A tryptophan on one of the target's strands marks the spot where a hydrophobic pocket meets a run of acidic residues. The target is a Streptomyces protein containing an Activator of Hsp90 ATPase homologue 1/2-like C-terminal domain, and the design is a 65-residue minibinder. All structures and binding effects here are computed, not measured.

Target sequence: MTDSLPQQPVQGALGRAADGRWSLSLDRELDHPVEEVWAAITEAGQIPRWAPFVPDRDLDAPGPVELPESPGQEQAPRGEVRTVQPPRLLVFTWDEDELRFELTPTGGGTLLRFVHTFADRPQAPGYAAGWHLCLAALTGVLAGLDLPRAVGEEARAHGWEPLHAEYTGLFGEG

Starting binder: MSEEEIERLIRKLQKYLAFLVFPDDILDFDDDDDDDMSDFDRRRRKAIRLKDRLMRELRRRRRRR

This is the structural model for those sequences.
Amino acid sequence: MTDSLPQQPVQGALGRAADGRWSLSLDRELDHPVEEVWAAITEAGQIPRWAPFVPDRDLDAPGPVELPESPGQEQAPRGEVRTVQPPRLLVFTWDEDELRFELTPTGGGTLLRFVHTFADRPQAPGYAAGWHLCLAALTGVLAGLDLPRAVGEEARAHGWEPLHAEYTGLFGEG
Amino acid sequence: MSEEEIERLIRKLQKYLAFLVFPDDILDFDDDDDDDMSDFDRRRRKAIRLKDRLMRELRRRRRRR
């Protein structure tokens, strides 16, 4: 284990999606051009370095995709790529949830708006803590660092529990 | 439970374990757990046990095909 994941401020919003589900949004300002960020979020070779899945193909065309947490995982979560508008918009499903990545150029950098749509509000602080760590790892991937994934039980070694408490406070009672 | 429902629940549990989210409506608190274990760790252990049990049942049904 070489370094901790980069520290990021606890910020995010919880709202309602058009279909009545909950939407969790996290924003990140990234010091990399949109094309680099786009490659990191769509290429099957880069995604596993920061996200909780190993896609069986690049996320560059609509249609089905397998989203195992590790190669060979039995009964792995499935997905479907819904929207691919390079280099600005990626939308795909993860099991019954939807994940949305919006990229906006910021003069040599990129604003990422990440949105996770899901059914059960009580899960929101856990999802926020987990995606907080995943997006911190994405920053490392873009910087060329070889950081460990902070997924599942390993997220606890990277501060998941304090983050969960902070996001619980941020979102309040529903 | 149908084989399809077992498969769906396994996939859901794997996602829950990846993000350490453990909803009450899937997990039962009637079992005796270690007094030293936090509520979070109890929920995690129950989710793992349920997933493993469902995987064993699924494999059992597939061998009979």

That tryptophan is W94, and the acidic run is D95, E96 and D97. The binder's first helix reaches these residues and the target loop from Q73 to P77, while its own loop and second helix meet the target's helices. Mutations always name binder residues. Each variant is compared with the reference, the best design so far, beginning with the starting binder.

True or false: is F19→Y expected to change binding very little?

Prediction: False; binding deteriorates. Position 19, in the first helix, sits in the pocket formed by target P52, W94, Y127, G130 and W131. Tyrosine touches the same residues as phenylalanine but gains no hydrogen bond, so its hydroxyl probably adds bulk and polarity without compensation.

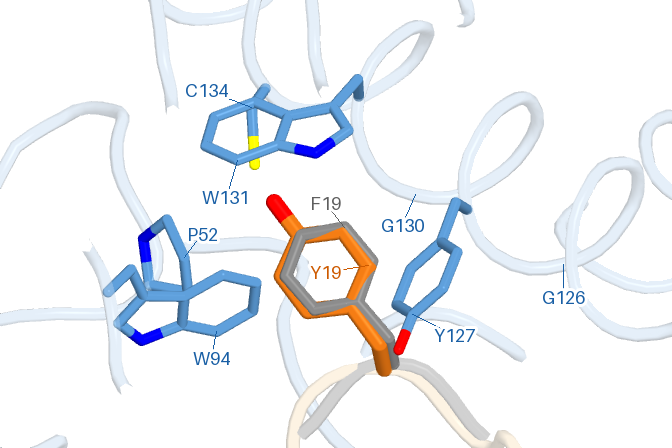
F19→Y near target P52, W94, Y127 and W131, with the old side chain gray, the new one orange and target residues blue. Here and below, any dashes link polar atoms that lie close in one sampled model; the discussion ignores those that don't recur across predictions.

Should we expect the Q14→N variant to bind worse than the reference?

Prediction: No, it should bind better. In the first helix, Q14 hydrogen-bonds to target Q73 and the backbone of E74. Asparagine gives up the Q73 bond here, keeps the E74 bond, and adds one to the Q75 backbone along with contact with P77. Binder F19 also reaches target C134. The shorter amide seems to fit this loop's backbone more closely. Q14→N is carried forward into the reference.

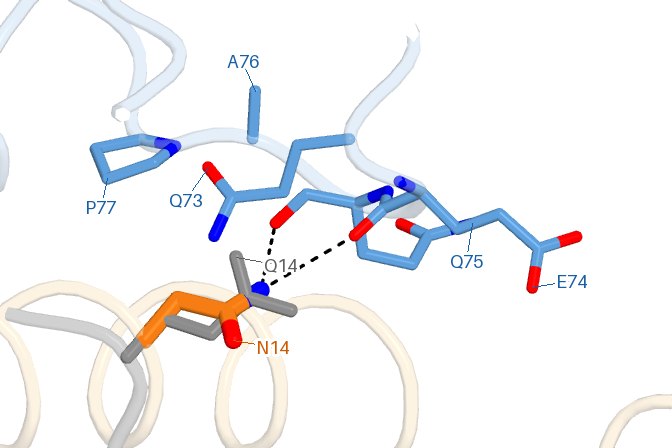
Q14→N beside the target loop from Q73 to P77.

Would the A18→F variant be predicted to bind less well?

Prediction: Yes, far less well. A18, late in the first helix, touches target E69 and makes a backbone hydrogen bond with G152. Phenylalanine keeps both and reaches target P52 and V151, while binder N14 loses contact with P77. The ring may crowd a place where the backbones approach closely.

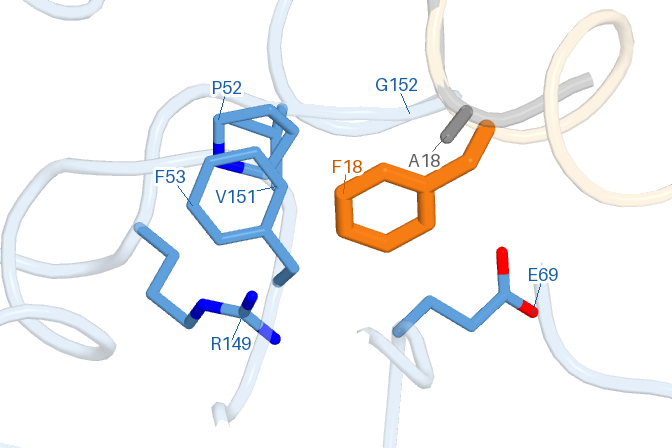
A18→F among target P52, E69, V151 and G152.

In which direction is K15→N predicted to shift affinity?

Prediction: Downward; affinity likely drops. From the first helix, K15 lies against target W94 and forms salt bridges with D95 and D97. Asparagine touches W94 and P77 but, being short and neutral, cannot replace those bridges. New ones from binder R8 to target E96 and from R11 to D95 apparently do not make up the loss.

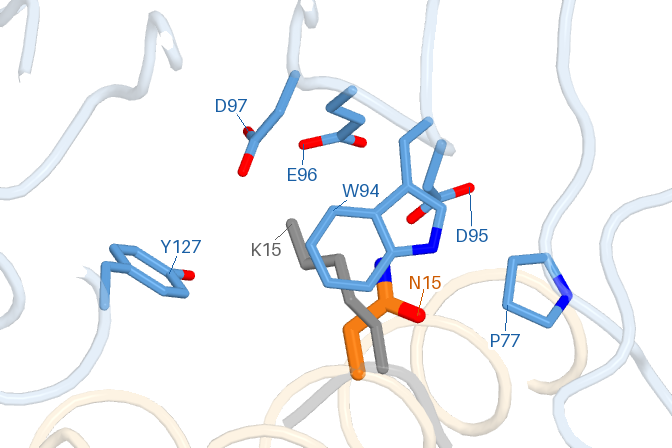
K15→N near target P77, W94, D95 and D97.

Is K12→Y expected to let the binder engage the target more strongly?

Prediction: No, much less strongly. K12, also in the first helix, forms salt bridges with target D95 and E96. Tyrosine offers only a hydrogen bond to E96, and the binder shifts. Its R11 takes over the acidic pair, while E7, I10 and R11 lose contact with target Q75. The lysine's charge may help keep the helix in place.

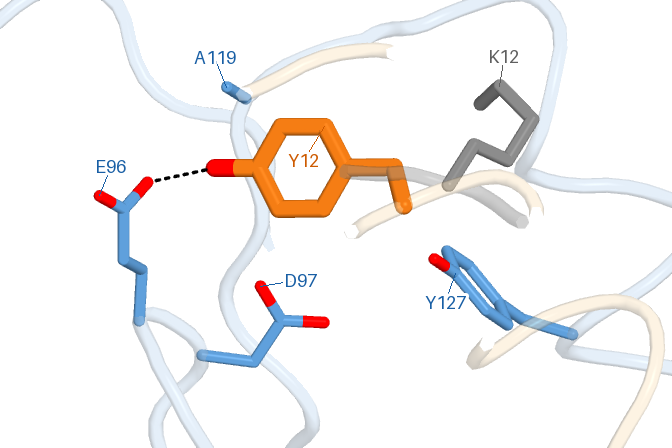
K12→Y near target E96 and D97, with the designs superimposed.

True or false: should R62→W leave predicted binding nearly unchanged?

Prediction: False; binding deteriorates sharply. R62, near the end of the second helix, only grazes target Q75. Tryptophan makes no lasting contact, and the binder adopts a different pose. So faint an original contact does not explain so large an effect.

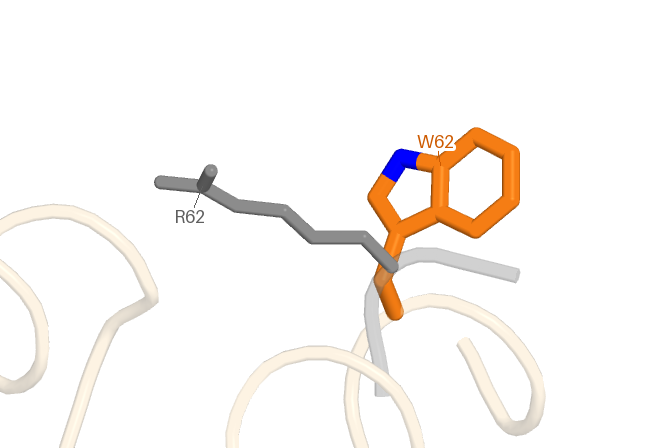
R62→W with the designs superimposed and no target residue close enough to draw.

In deciding what to keep, should we expect R11→Y to bind worse than the reference?

Prediction: Yes, far worse. R11 stretches from the first helix along target Q75, A76, P77 and R78. Removing its positive charge from beside R78 might look helpful, but the tyrosine variant cannot be placed reliably on the target. There are therefore no new contacts to interpret.

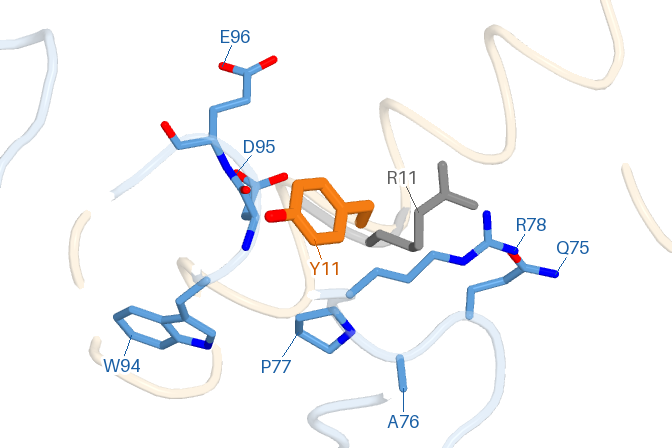
R11→Y near target Q75 to R78 and D95, with the designs superimposed.

Would the I10→H variant be expected to bind less well?

Prediction: Yes, much less well. Isoleucine and histidine at this first-helix position both rest against target Q75, so the contacts do not account for the drop. One possibility is that the polar ring fits less snugly or supports the helix less well.

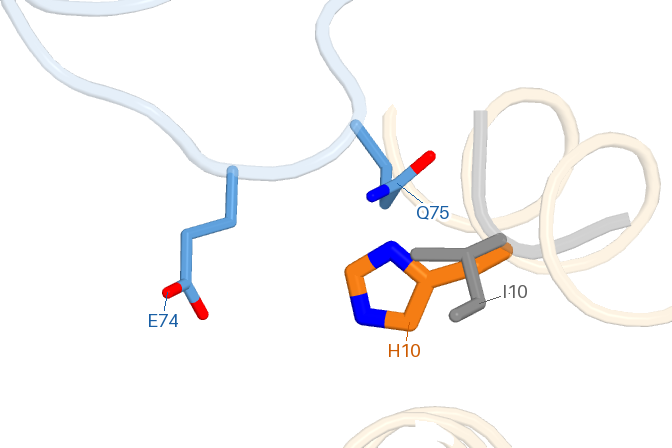
I10→H beside target E74 and Q75.

Which way is R11→F predicted to move affinity?

Prediction: Downward; affinity likely falls. Phenylalanine covers the same target stretch as arginine, Q75 to R78, and also touches D95. Despite some contacts gained elsewhere, binder K12 loses its salt bridge with target E96, and N14 loses its hold on Q73 and the E74 backbone. A rigid ring seems to unsettle the neighbouring interactions.

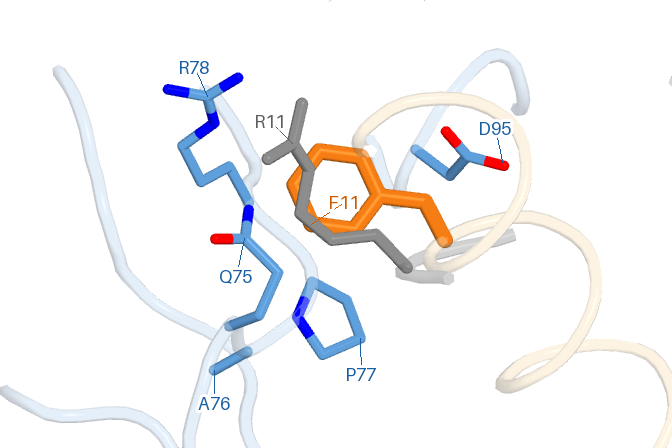
R11→F alongside target Q75 to R78 and D95.

Will K12→N give the binder a stronger predicted hold on the target?

Prediction: No, a much weaker one. Asparagine removes the charge that pairs with target D95 and E96, and no dependable pose emerges. Both a large and a small neutral replacement fare badly here, which suggests that lysine's positive charge matters.

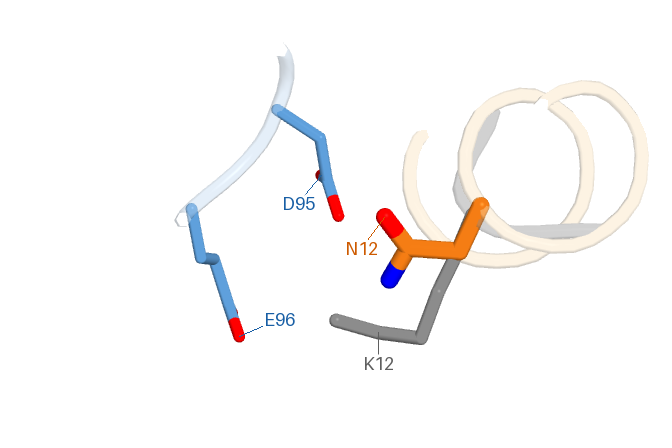
K12→N near target D95 and E96, with the designs superimposed.

True or false: is E7→S predicted to make little difference to binding?

Prediction: True. E7, early in the first helix, leans against target Q75, and serine makes a hydrogen bond to it instead. Exchanging one modest interaction for another appears to be an even trade, and the reference keeps E7.

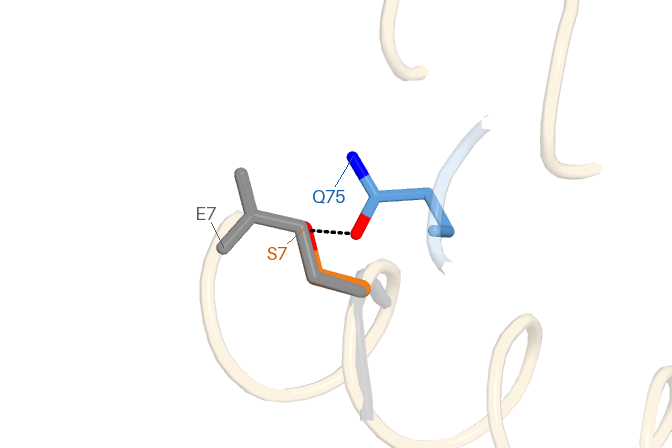
E7→S beside target Q75.

Should the E7→I variant be expected to bind worse than the reference?

Prediction: No, about the same. Isoleucine touches target Q75 as glutamate does. With acidic, small polar and hydrophobic side chains all faring alike, position 7 seems to ask for no particular chemistry. The mutation is not kept.

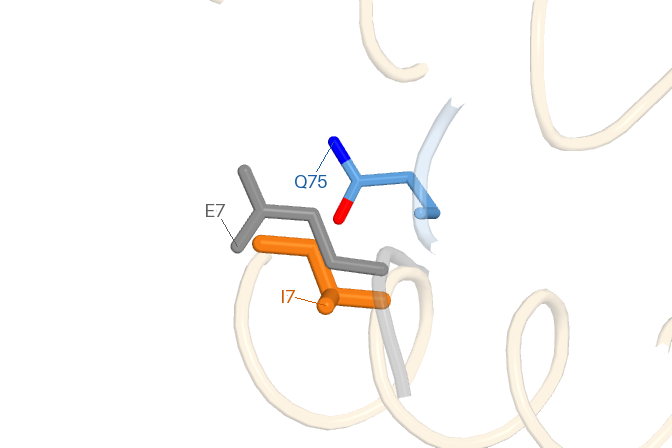
E7→I next to target Q75.

Would R11→I be predicted to make the binder hold on less well?

Prediction: Yes, less well. Isoleucine touches target Q75, P77 and D95 but lacks arginine's contacts with A76 and R78. Binder N14 also loses target P77, and F19 loses C134. Considering tyrosine and phenylalanine too, this position seems to prefer a long, flexible, positive side chain, perhaps because the acidic run is nearby.

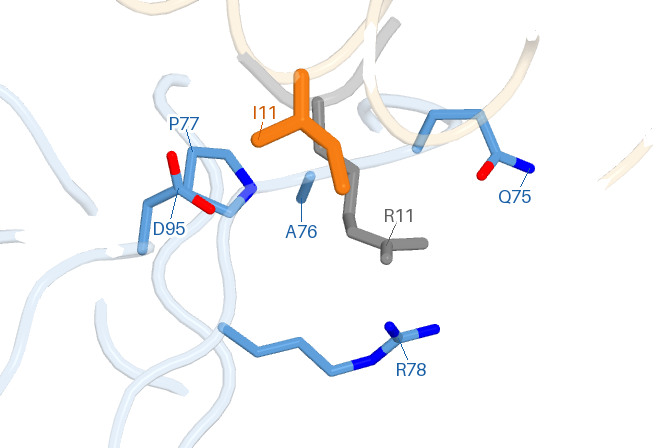
R11→I near target Q75 to R78 and D95.

In which direction is V21→G expected to shift affinity?

Prediction: Downward; affinity likely drops. V21, in the binder's loop, nestles against Q123, G126 and Y127 on a target helix. Glycine retains only a faint contact with Q123. The backbone of binder F22 gains a hydrogen bond to Q123, but K12 loses its bridge to target E96. Removing the side chain probably leaves this surface uncovered and loosens the loop.

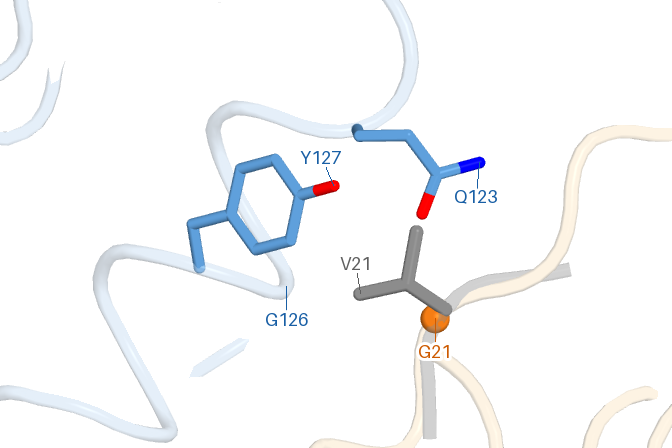
V21→G facing target Q123, G126 and Y127.

Is P23→L predicted to let the binder engage more strongly?

Prediction: No, less strongly. P23, in the same loop, touches target Q123. Leucine keeps that contact and adds target D120, and binder Y16 now reaches Q123 too. These gains do not explain the decline; proline's rigidity may be what holds the loop in a useful shape.

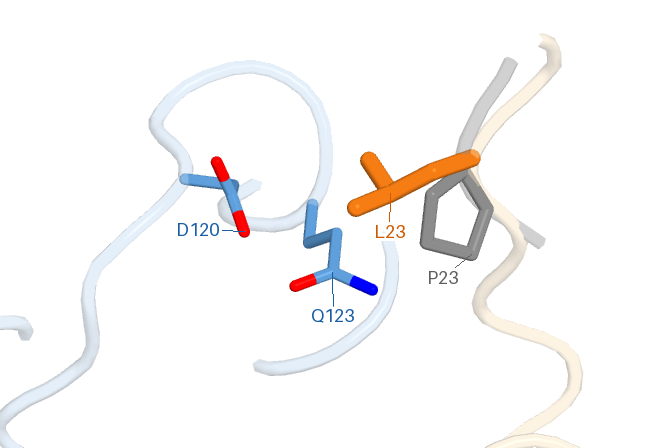
P23→L beside target D120 and Q123.

True or false: is V21→K expected to have little effect on binding?

Prediction: False; binding deteriorates greatly. Lysine touches target Q123 and hydrogen-bonds to Y127 but loses valine's contact with G126. Neighbouring binder L20 exchanges target R156 for A155. Read alongside the glycine variant, this suggests that the surface suits a compact hydrophobic side chain, and a long charged one fits poorly.

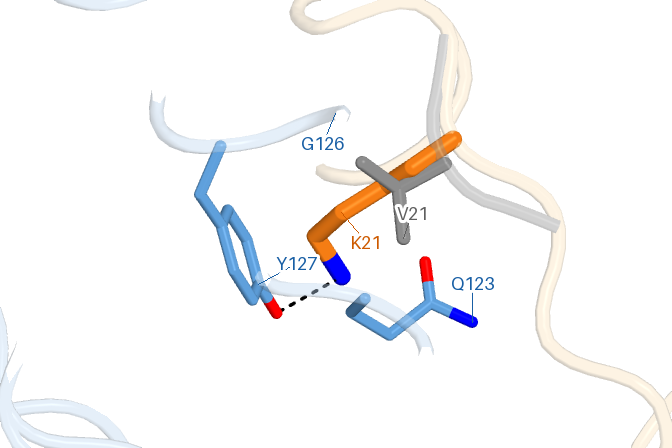
V21→K facing target Q123, G126 and Y127.

Should we expect the F19→M variant to bind worse than the reference?

Prediction: No, it should bind better. Methionine keeps phenylalanine's contacts with target P52, W94, Y127, G130 and W131 and gives up C134, so the contacts alone do not explain the gain. A flexible nonpolar chain may conform to the pocket better than either phenylalanine or tyrosine. F19→M is carried forward, making the reference Q14→N/F19→M.

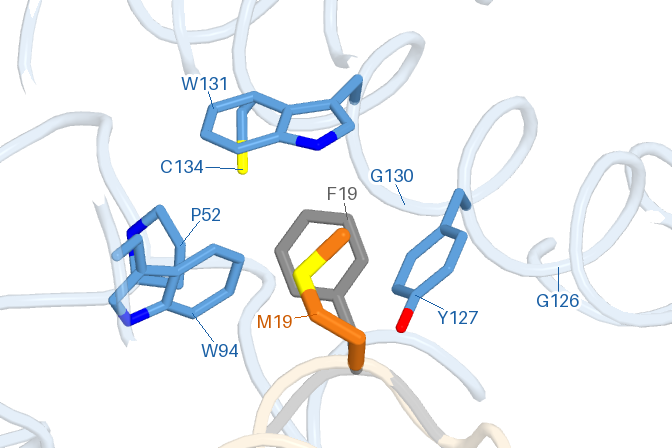
F19→M among target P52, W94, Y127, W131 and C134.

Would the D30→E variant be expected to bind less well?

Prediction: No, about as well. Position 30 lies in the binder's loop, and neither residue makes lasting contact with the target. A slightly longer side chain with the same charge plausibly matters little there. The reference keeps D30.

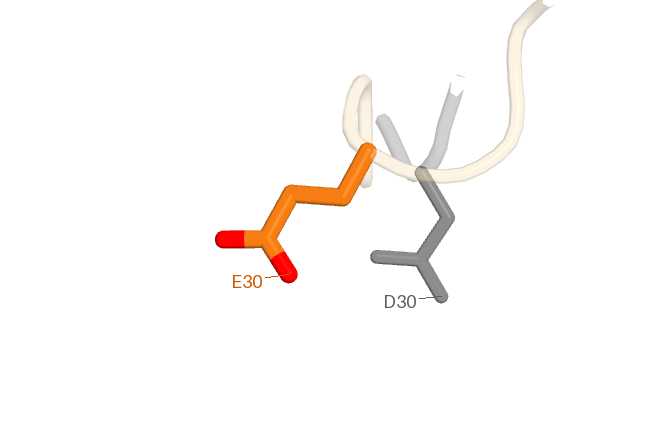
D30→E, with no target residue close enough to draw.

Which way is F40→L predicted to shift affinity?

Prediction: Neither way; affinity is likely unchanged. F40, in the second helix, rests against target R156 and W160. Leucine keeps both contacts and adds E161, while binder D41 comes close to the like-charged target E153. An aromatic ring appears unnecessary here, but leucine brings no advantage and is not kept.

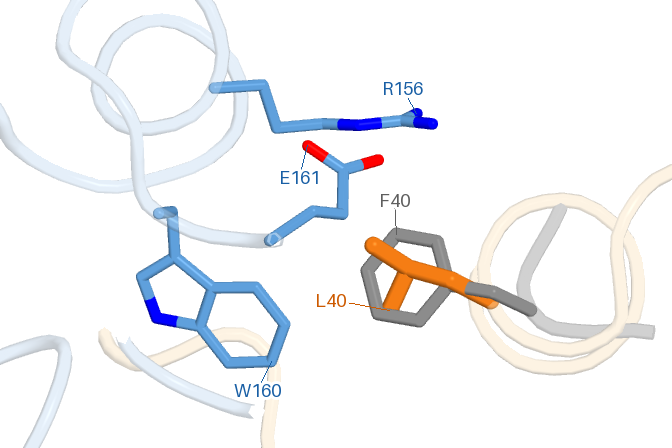
F40→L beside target R156, W160 and E161.

The best design overall is Q14→N/F19→M, predicted to bind far better than the starting binder. Its interface is modelled with confidence, and in it N14 hydrogen-bonds to target Q73 as well as to the backbone of E74 and Q75.

Final binder: MSEEEIERLIRKLNKYLAMLVFPDDILDFDDDDDDDMSDFDRRRRKAIRLKDRLMRELRRRRRRR

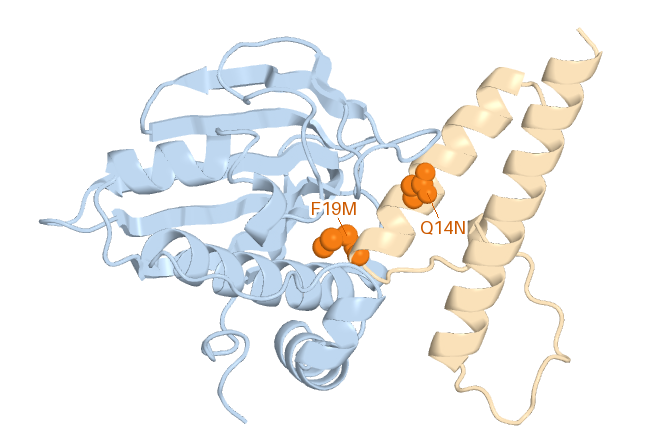
The whole final complex, with the target pale blue, the binder pale orange and the side chains changed by Q14→N/F19→M as orange spheres.

The predictions favor an interface carried mainly by the binder's first helix and the loop after it. Position 19 wants a flexible nonpolar side chain, methionine, in the pocket around target W94, Y127 and W131. Position 14 wants a short amide against the backbone of target E74 and Q75. Lysines at 12 and 15 suit the acidic run from D95 to D97, while arginine at 11 and isoleucine at 10 suit the target loop around Q75. Alanine is favored at 18, where the backbone meets target G152, with compact valine at 21 and proline at 23 beside target Q123.

Positions 7 and 30 tolerate the replacements tried, and either phenylalanine or leucine serves at 40. Binder L20 and the salt bridges from D41, R44 and R59 to target R156, E153 and E74 appear in both the starting and final models, but their importance is untested.

The predictions disfavor neutral replacements at 11, 12 and 15, histidine at 10, a bulky ring at 18, tyrosine at 19, glycine or lysine at 21, leucine at 23 and tryptophan at 62. They also caution against choosing a side chain merely because it touches more of the target, since fit and charge appear to matter more.